Q: The target is RamA, a DNA-binding transcriptional regulator from Pantoea coffeiphila, and the binder is a nanobody.

Target sequence: MDFQQETVDDILPWIDEHIGLPLHIQDVAARSGYSKWYFQRLFRQRMNQTLGSYIRERRLYYASQDLALTELTVLDIALRYGFESQQSFTRLFTRYFKAPPARWRRTQR

Starting nanobody: QVQLVESGGGLVQPGGSLRLSCAASGFTIRDYFMGWYRQAPGKQRELVARFLGPYRRGYADSVKGRFTISGDNAKNTVYLQMNSLKPEDTAVYYCNALKLLGDGSPGIENYWGQGTQVTVSS

Predicted complex (target, then binder):
Amino acid sequence: MDFQQETVDDILPWIDEHIGLPLHIQDVAARSGYSKWYFQRLFRQRMNQTLGSYIRERRLYYASQDLALTELTVLDIALRYGFESQQSFTRLFTRYFKAPPARWRRTQR
Amino acid sequence: QVQLVESGGGLVQPGGSLRLSCAASGFTIRDYFMGWYRQAPGKQRELVARFLGPYRRGYADSVKGRFTISGDNAKNTVYLQMNSLKPEDTAVYYCNALKLLGDGSPGIENYWGQGTQVTVSS
């Protein structure tokens, strides 16, 4: 694994640690030491998906776990993970999990 | 072909300990979000423990401080260390593997093991 691929791998834990904070593609690229455009190319090569899609899917995962493990409202969870609205969060969550967030929560308890 | 096989369940006295194992085949546990659920008699299956990335773990409030999830990538196995067991922990424990699929058709892969019985009784 070359230095460029090791850089992508080293960023993955950092993304997870910052997933519940404001996290933009430029912030991730800045952490890498590469330009925004170059890092996104490296990321796609290593991960076979875009950086934006990766972050969005990780946020959905963490949101699903907050639904299962906390009493936070659906709105609070959506905002915590950087979704623009509860409506947009619910739509995307439902596409992946095949159930709205509140129903998903009930299946986990 | 995907398979999850739990083991390590049994009968234990209150205050005792057990270590559950989940051996995975057909996929690499590093690529999935691994976790443990349990189902007590007459209750719905509930999330007990989950990996939340490389350093963080999530636990149900009822087991915090008593249960620890861990993994061994070389053995392709996840574990649940259960300490200070209570009668309320009596359940069938299931290993779960979850992966989000975003390529063209968003969805999840969601695999379950057969379960292992844990009974906490005097």

How does this design sit?

A: All structures and outcomes here come from computation, not from experimental measurement. Numbering runs sequentially along each chain. The nanobody lies across a mostly helical surface, with F33 of CDR1, R50 and L52 of CDR2 and L98 of CDR3 gathered around target Y61. CDR2 extends toward target P13 and D16, while CDR3 covers target Y96 and F97. Framework residues touch the target's C-terminal end.

Q: What does the first trial, F33Y/G102N, do?

A: It comes out ahead in the prediction and becomes the working design. Binder Y33 keeps the ring contact with target Y61 and adds hydrogen bonds to target E57 and R58. In CDR3, G102 offered only a backbone bond to target E57, whereas N102 bonds to both E57 and Y96. Either new polar group could account for the gain.

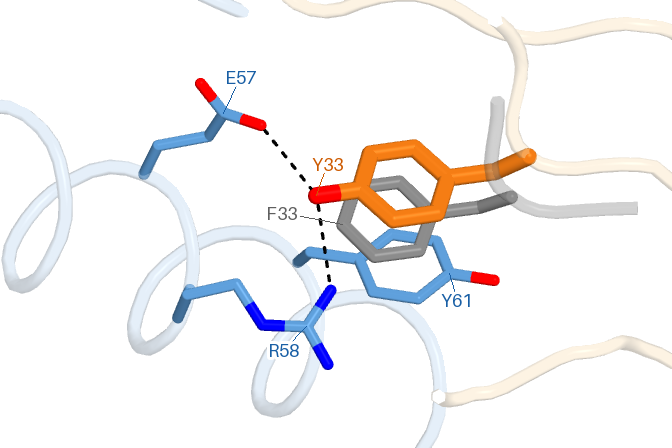
F33Y beside target E57, R58 and Y61, with the old side chain gray, the new one orange and target residues blue. Each close-up shows one of several predicted models, with close polar atoms joined by dashes; the description keeps to bonds found in a majority of the models.

Q: What about G107F in CDR3?

A: The predicted effect is strongly negative. The glycine only grazes target R95, Y96 and K98, and with phenylalanine no reliable binding arrangement emerges. The loop may lack room for a ring here.

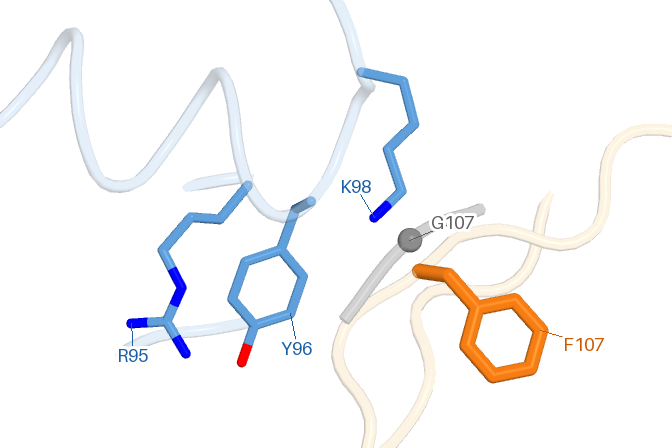
G107F with target R95, Y96 and K98.

Q: And Y33R?

A: It falls far behind, with no dependable placement on the target. Arginine might seem suited to target E57, but it gives up the ring against target Y61 and brings positive charge near target R58, both plausible costs.

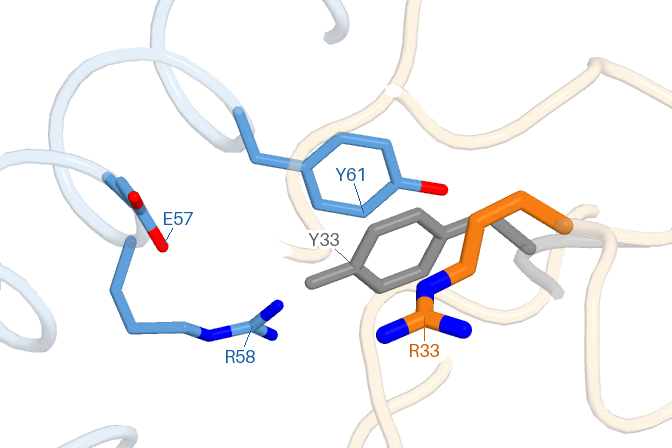
Y33R with target E57, R58 and Y61.

Q: How does N102G/P106G fare?

A: It comes out well behind. Binder position 102 returns to a lone backbone bond with target E57. Binder P106 rested on target R95 and Y96 and made a backbone bond to K98, whereas glycine hardly reaches them. Two glycines may also loosen CDR3.

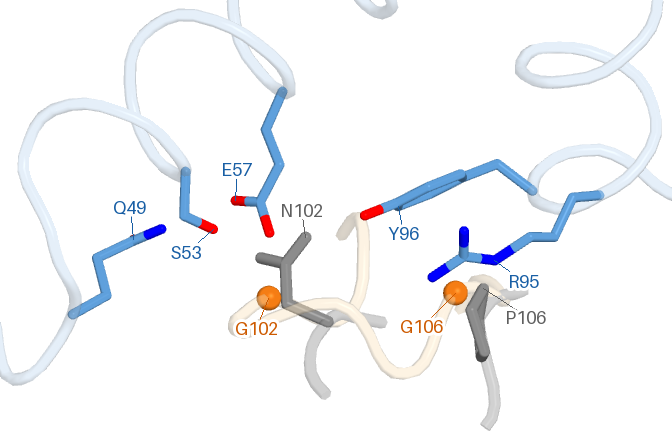
N102G/P106G with target residues including E57, R95 and Y96.

Q: What happens with R50E/L52M in CDR2?

A: The prediction is strongly negative. Binder R50 lay against target Y61 and hydrogen-bonded to Q65, while L52 nestled among target Y61, Y62 and Q65. The variant finds no convincing position, and the charge reversal cannot be separated from the change in shape.

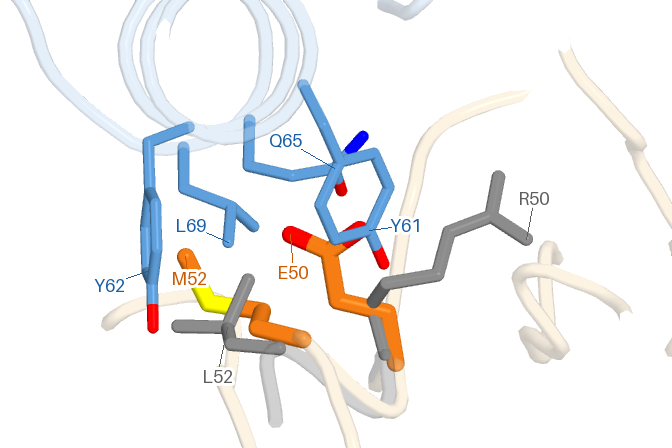
R50E/L52M laid onto the earlier design's pose, with target Y61, Y62, Q65 and L69.

Q: What of Y33I/F51W/G107L?

A: This lands far behind, and the model cannot place it reliably. Isoleucine lacks the hydroxyl binder Y33 offers target E57 and R58. Tryptophan enlarges binder 51, whose backbone bonded to target Y61, and leucine adds bulk at binder 107. Any of these could contribute.

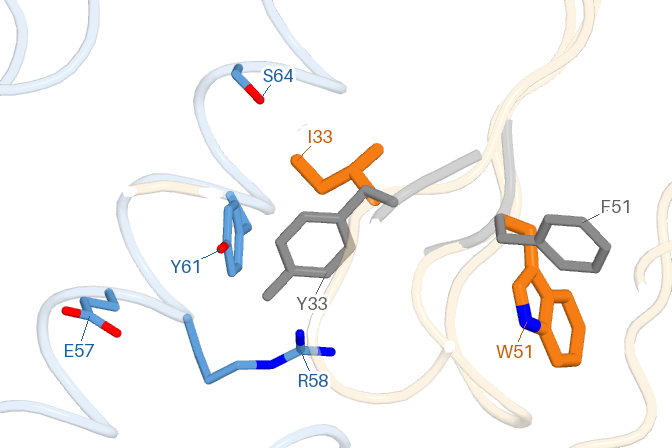
Y33I/F51W with target E57, R58, Y61 and S64.

Q: Does R50K, which keeps the charge, make a difference?

A: Yes, its predicted effect is large and negative. Lysine still lies against target Y61 and Q65 but loses the hydrogen bond to Q65. This suggests that arginine's reach and broad guanidinium group matter beyond charge alone.

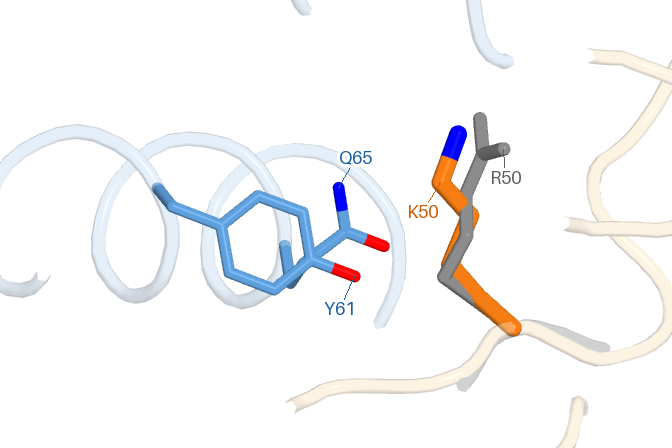
R50K with target Y61 and Q65.

Q: And I108V in CDR3?

A: It comes out about level, so the working design keeps isoleucine. Valine preserves both the backbone-to-backbone bond with target Y96 and the contact with target F97, so the extra carbon seems dispensable.

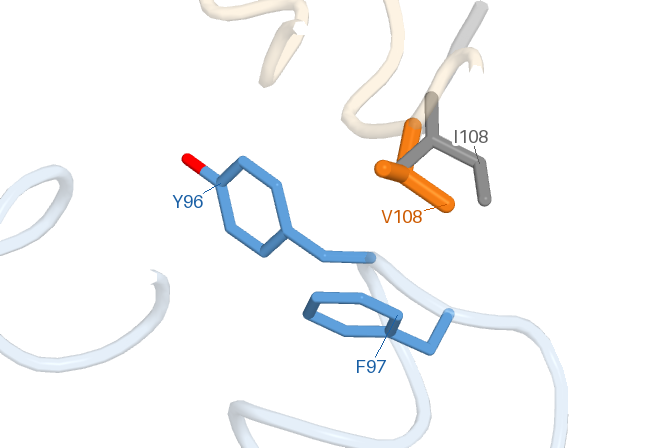
I108V with target Y96 and F97.

Q: What does Y33A/I108S do?

A: It ends up far behind, without a credible docking position. Alanine removes the binder ring that met target Y61, and serine puts a small polar group against target F97. Both plausibly weaken the nonpolar contact.

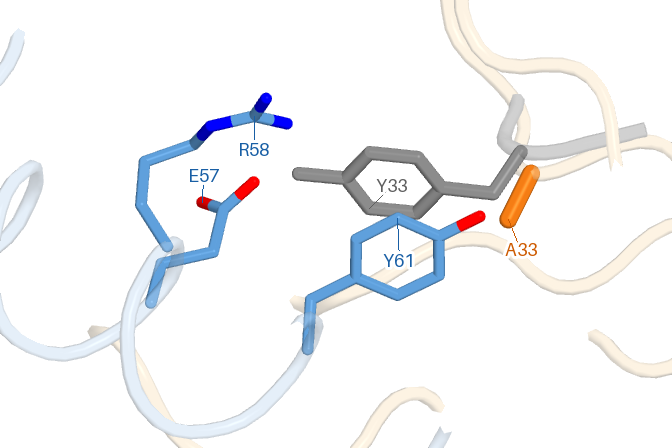
Y33A laid onto the earlier design's pose, with target E57, R58 and Y61.

Q: How about L100V/G107W?

A: The predicted effect is sharply negative, and the placement becomes uncertain. Binder L100 filled the space among target E57, L60, Y96 and F97, where valine may fall short. Tryptophan at binder 107 could be enough by itself, given the result with phenylalanine.

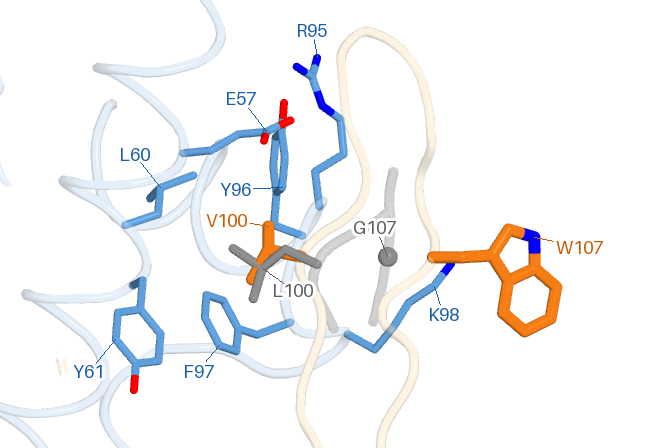
L100V/G107W with target residues including L60, Y96, F97 and K98.

Q: What about L52I/Y59Q?

A: This pair comes out far behind, with no trustworthy complex. Isoleucine branches closer to the backbone than leucine and may fit poorly against target Y61, Y62 and Q65. Binder Y59 only brushed target L69, but its replacement may matter too.

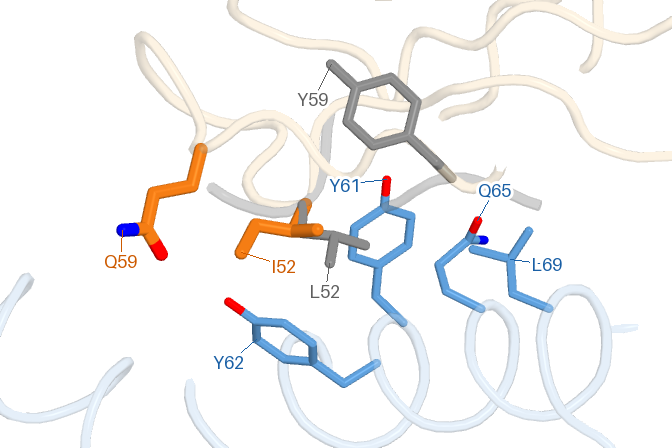
L52I/Y59Q laid onto the earlier design's pose, with target Y61, Y62, Q65 and L69.

Q: And L52W alone?

A: The prediction turns strongly negative, and no clear binding position survives. Leucine sat among target Y61, Y62 and Q65, with its backbone bonded to R58. That site seems particular about shape, and tryptophan is probably too large.

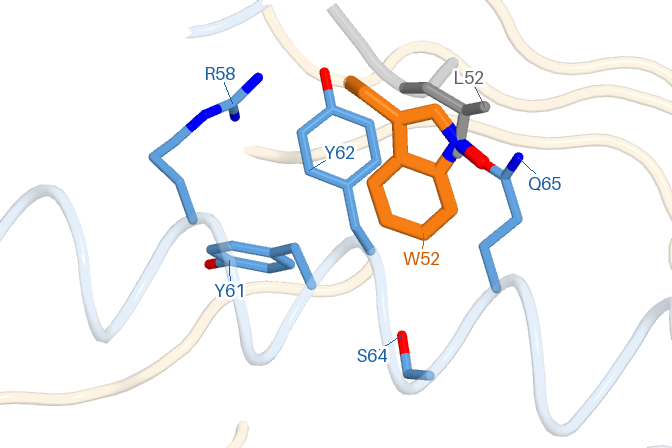
L52W with target R58, Y61, Y62, S64 and Q65.

Q: What does P54F/L98M/I108V give?

A: Its predicted effect is positive, and all three substitutions enter the working design. In CDR2, P54 scarcely met target D16, whereas F54 spreads over target L12, P13 and D16. Binder M98 keeps leucine's contact with target Y61, and V108 lies against both target Y96 and F97. The added nonpolar coverage from F54 is a likely contributor, though no trial isolates it.

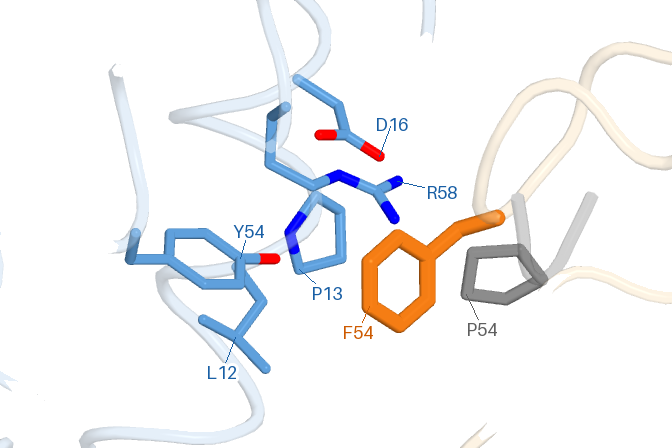
P54F with target L12, P13, D16, Y54 and R58.

Q: What happens with R56K/G107T?

A: The prediction is essentially unchanged, and neither is kept. Binder R56 lightly touched target Y62, and lysine makes no steady contact. Threonine skims target Y96 and K98, which suggests binder 107 can accept a small side chain.

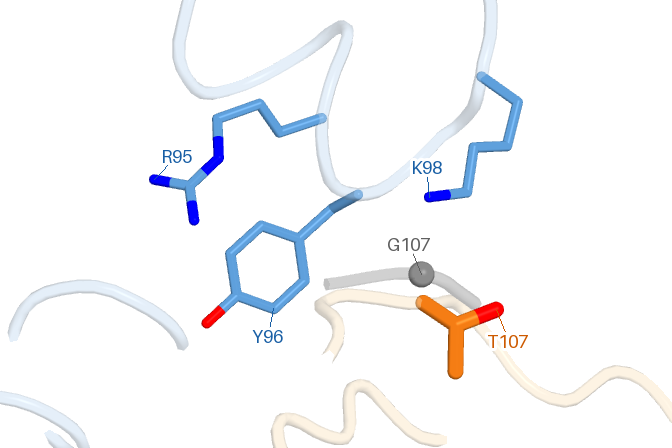
G107T with target R95, Y96 and K98.

Q: And R50E/G53F/Y59I?

A: It comes out far behind, and the nanobody shifts. Binder E50 hydrogen-bonds to target Y61 but loses arginine's packing and its bond to target Q65. Binder F53 reaches target M47, while I59 loses the faint touch on target L69. Losing R50 is a plausible cause, given R50K.

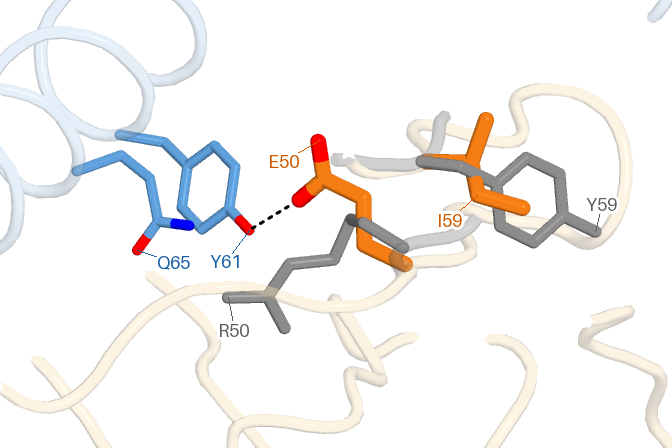
R50E/Y59I with target Y61 and Q65, the old binder laid onto the new pose.

Q: What does G58D in CDR2 do?

A: It comes out ahead and joins the working design. The glycine just grazed target L69, and aspartate has no steady target contact, so direct contacts do not explain the gain. The nanobody does shift: framework Y37 trades target Q108 for Q65 and L69, binder R50 gains a hydrogen bond to target Y61, and binder Y33 loses its bond to target E57. The effect may be indirect, through loop shape.

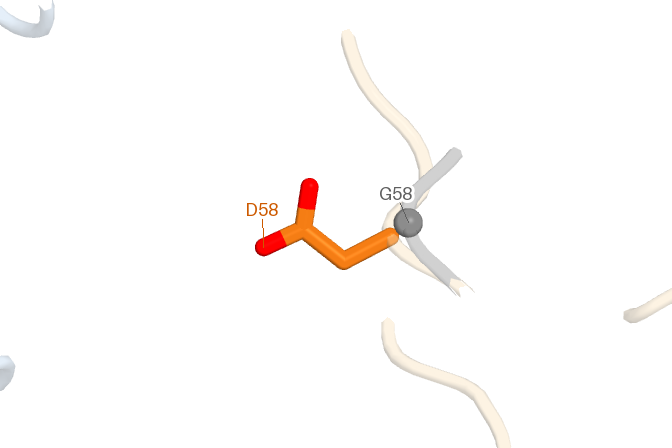
G58D with the old binder laid onto the new pose and no target residue close enough to draw.

Q: How does R56Q/M98L/N102D fare?

A: The predicted effect is negative. In the shifted arrangement, binder R56 forms a salt bridge with target D16, which glutamine reduces to a hydrogen bond while touching P13. Binder M98 reaches target Y61, F97 and W104, but leucine meets only Y61. Binder 102 makes little contact either way. The lost charge pair and thinner packing could each contribute.

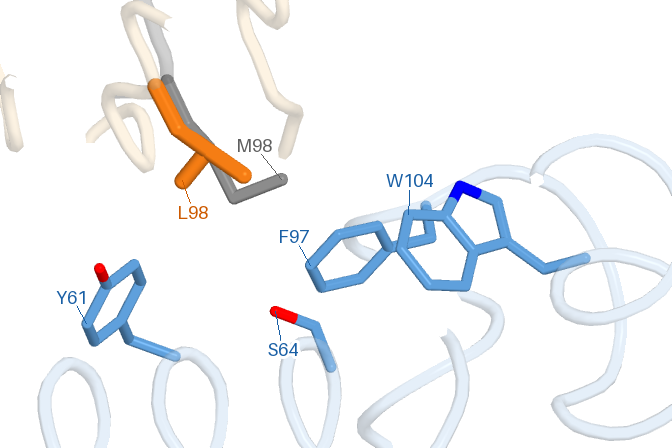
M98L with target Y61, S64, F97 and W104.

Q: And L100F?

A: It comes out roughly even, so leucine stays. Both side chains contact target E57, L60, Y61, Y96 and F97. The site apparently accommodates a ring without rewarding it.

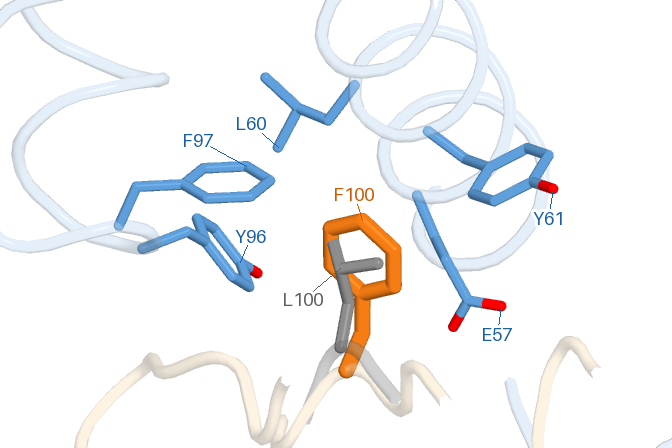
L100F with target E57, L60, Y61, Y96 and F97.

Q: Which design is best overall?

A: The one carrying F33Y/P54F/G58D/L98M/G102N/I108V, which is far ahead of the start in the prediction and has a confidently modelled interface.

Final nanobody: QVQLVESGGGLVQPGGSLRLSCAASGFTIRDYYMGWYRQAPGKQRELVARFLGFYRRDYADSVKGRFTISGDNAKNTVYLQMNSLKPEDTAVYYCNAMKLLNDGSPGVENYWGQGTQVTVSS

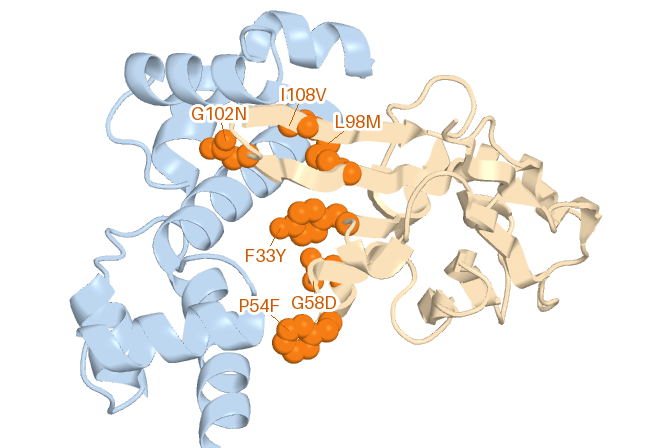
The final complex, with the target pale blue, the binder pale orange and side chains that differ from the start as orange spheres.

Q: What does this target want from a binder?

A: The predictions favor surrounding target Y61 with well-fitted side chains. At binder 33 that means tyrosine, combining a ring with a hydrogen bond to target R58. At 50 it means arginine, bonding to target Y61 and Q65, and at 52 leucine.

Around target Y96 and F97, they favor nonpolar residues in CDR3: methionine at 98, leucine or phenylalanine at 100, proline at 106, and valine or isoleucine at 108. Toward the target's N-terminus, the best design places binder F54 and Y55 against target L12 and pairs binder R56 with target D16. Aspartate at binder 58 is favored without a steady contact of its own.

The predictions argue against bulk at binder 52 or 107, against trading away Y33, and against replacing R50, even with lysine.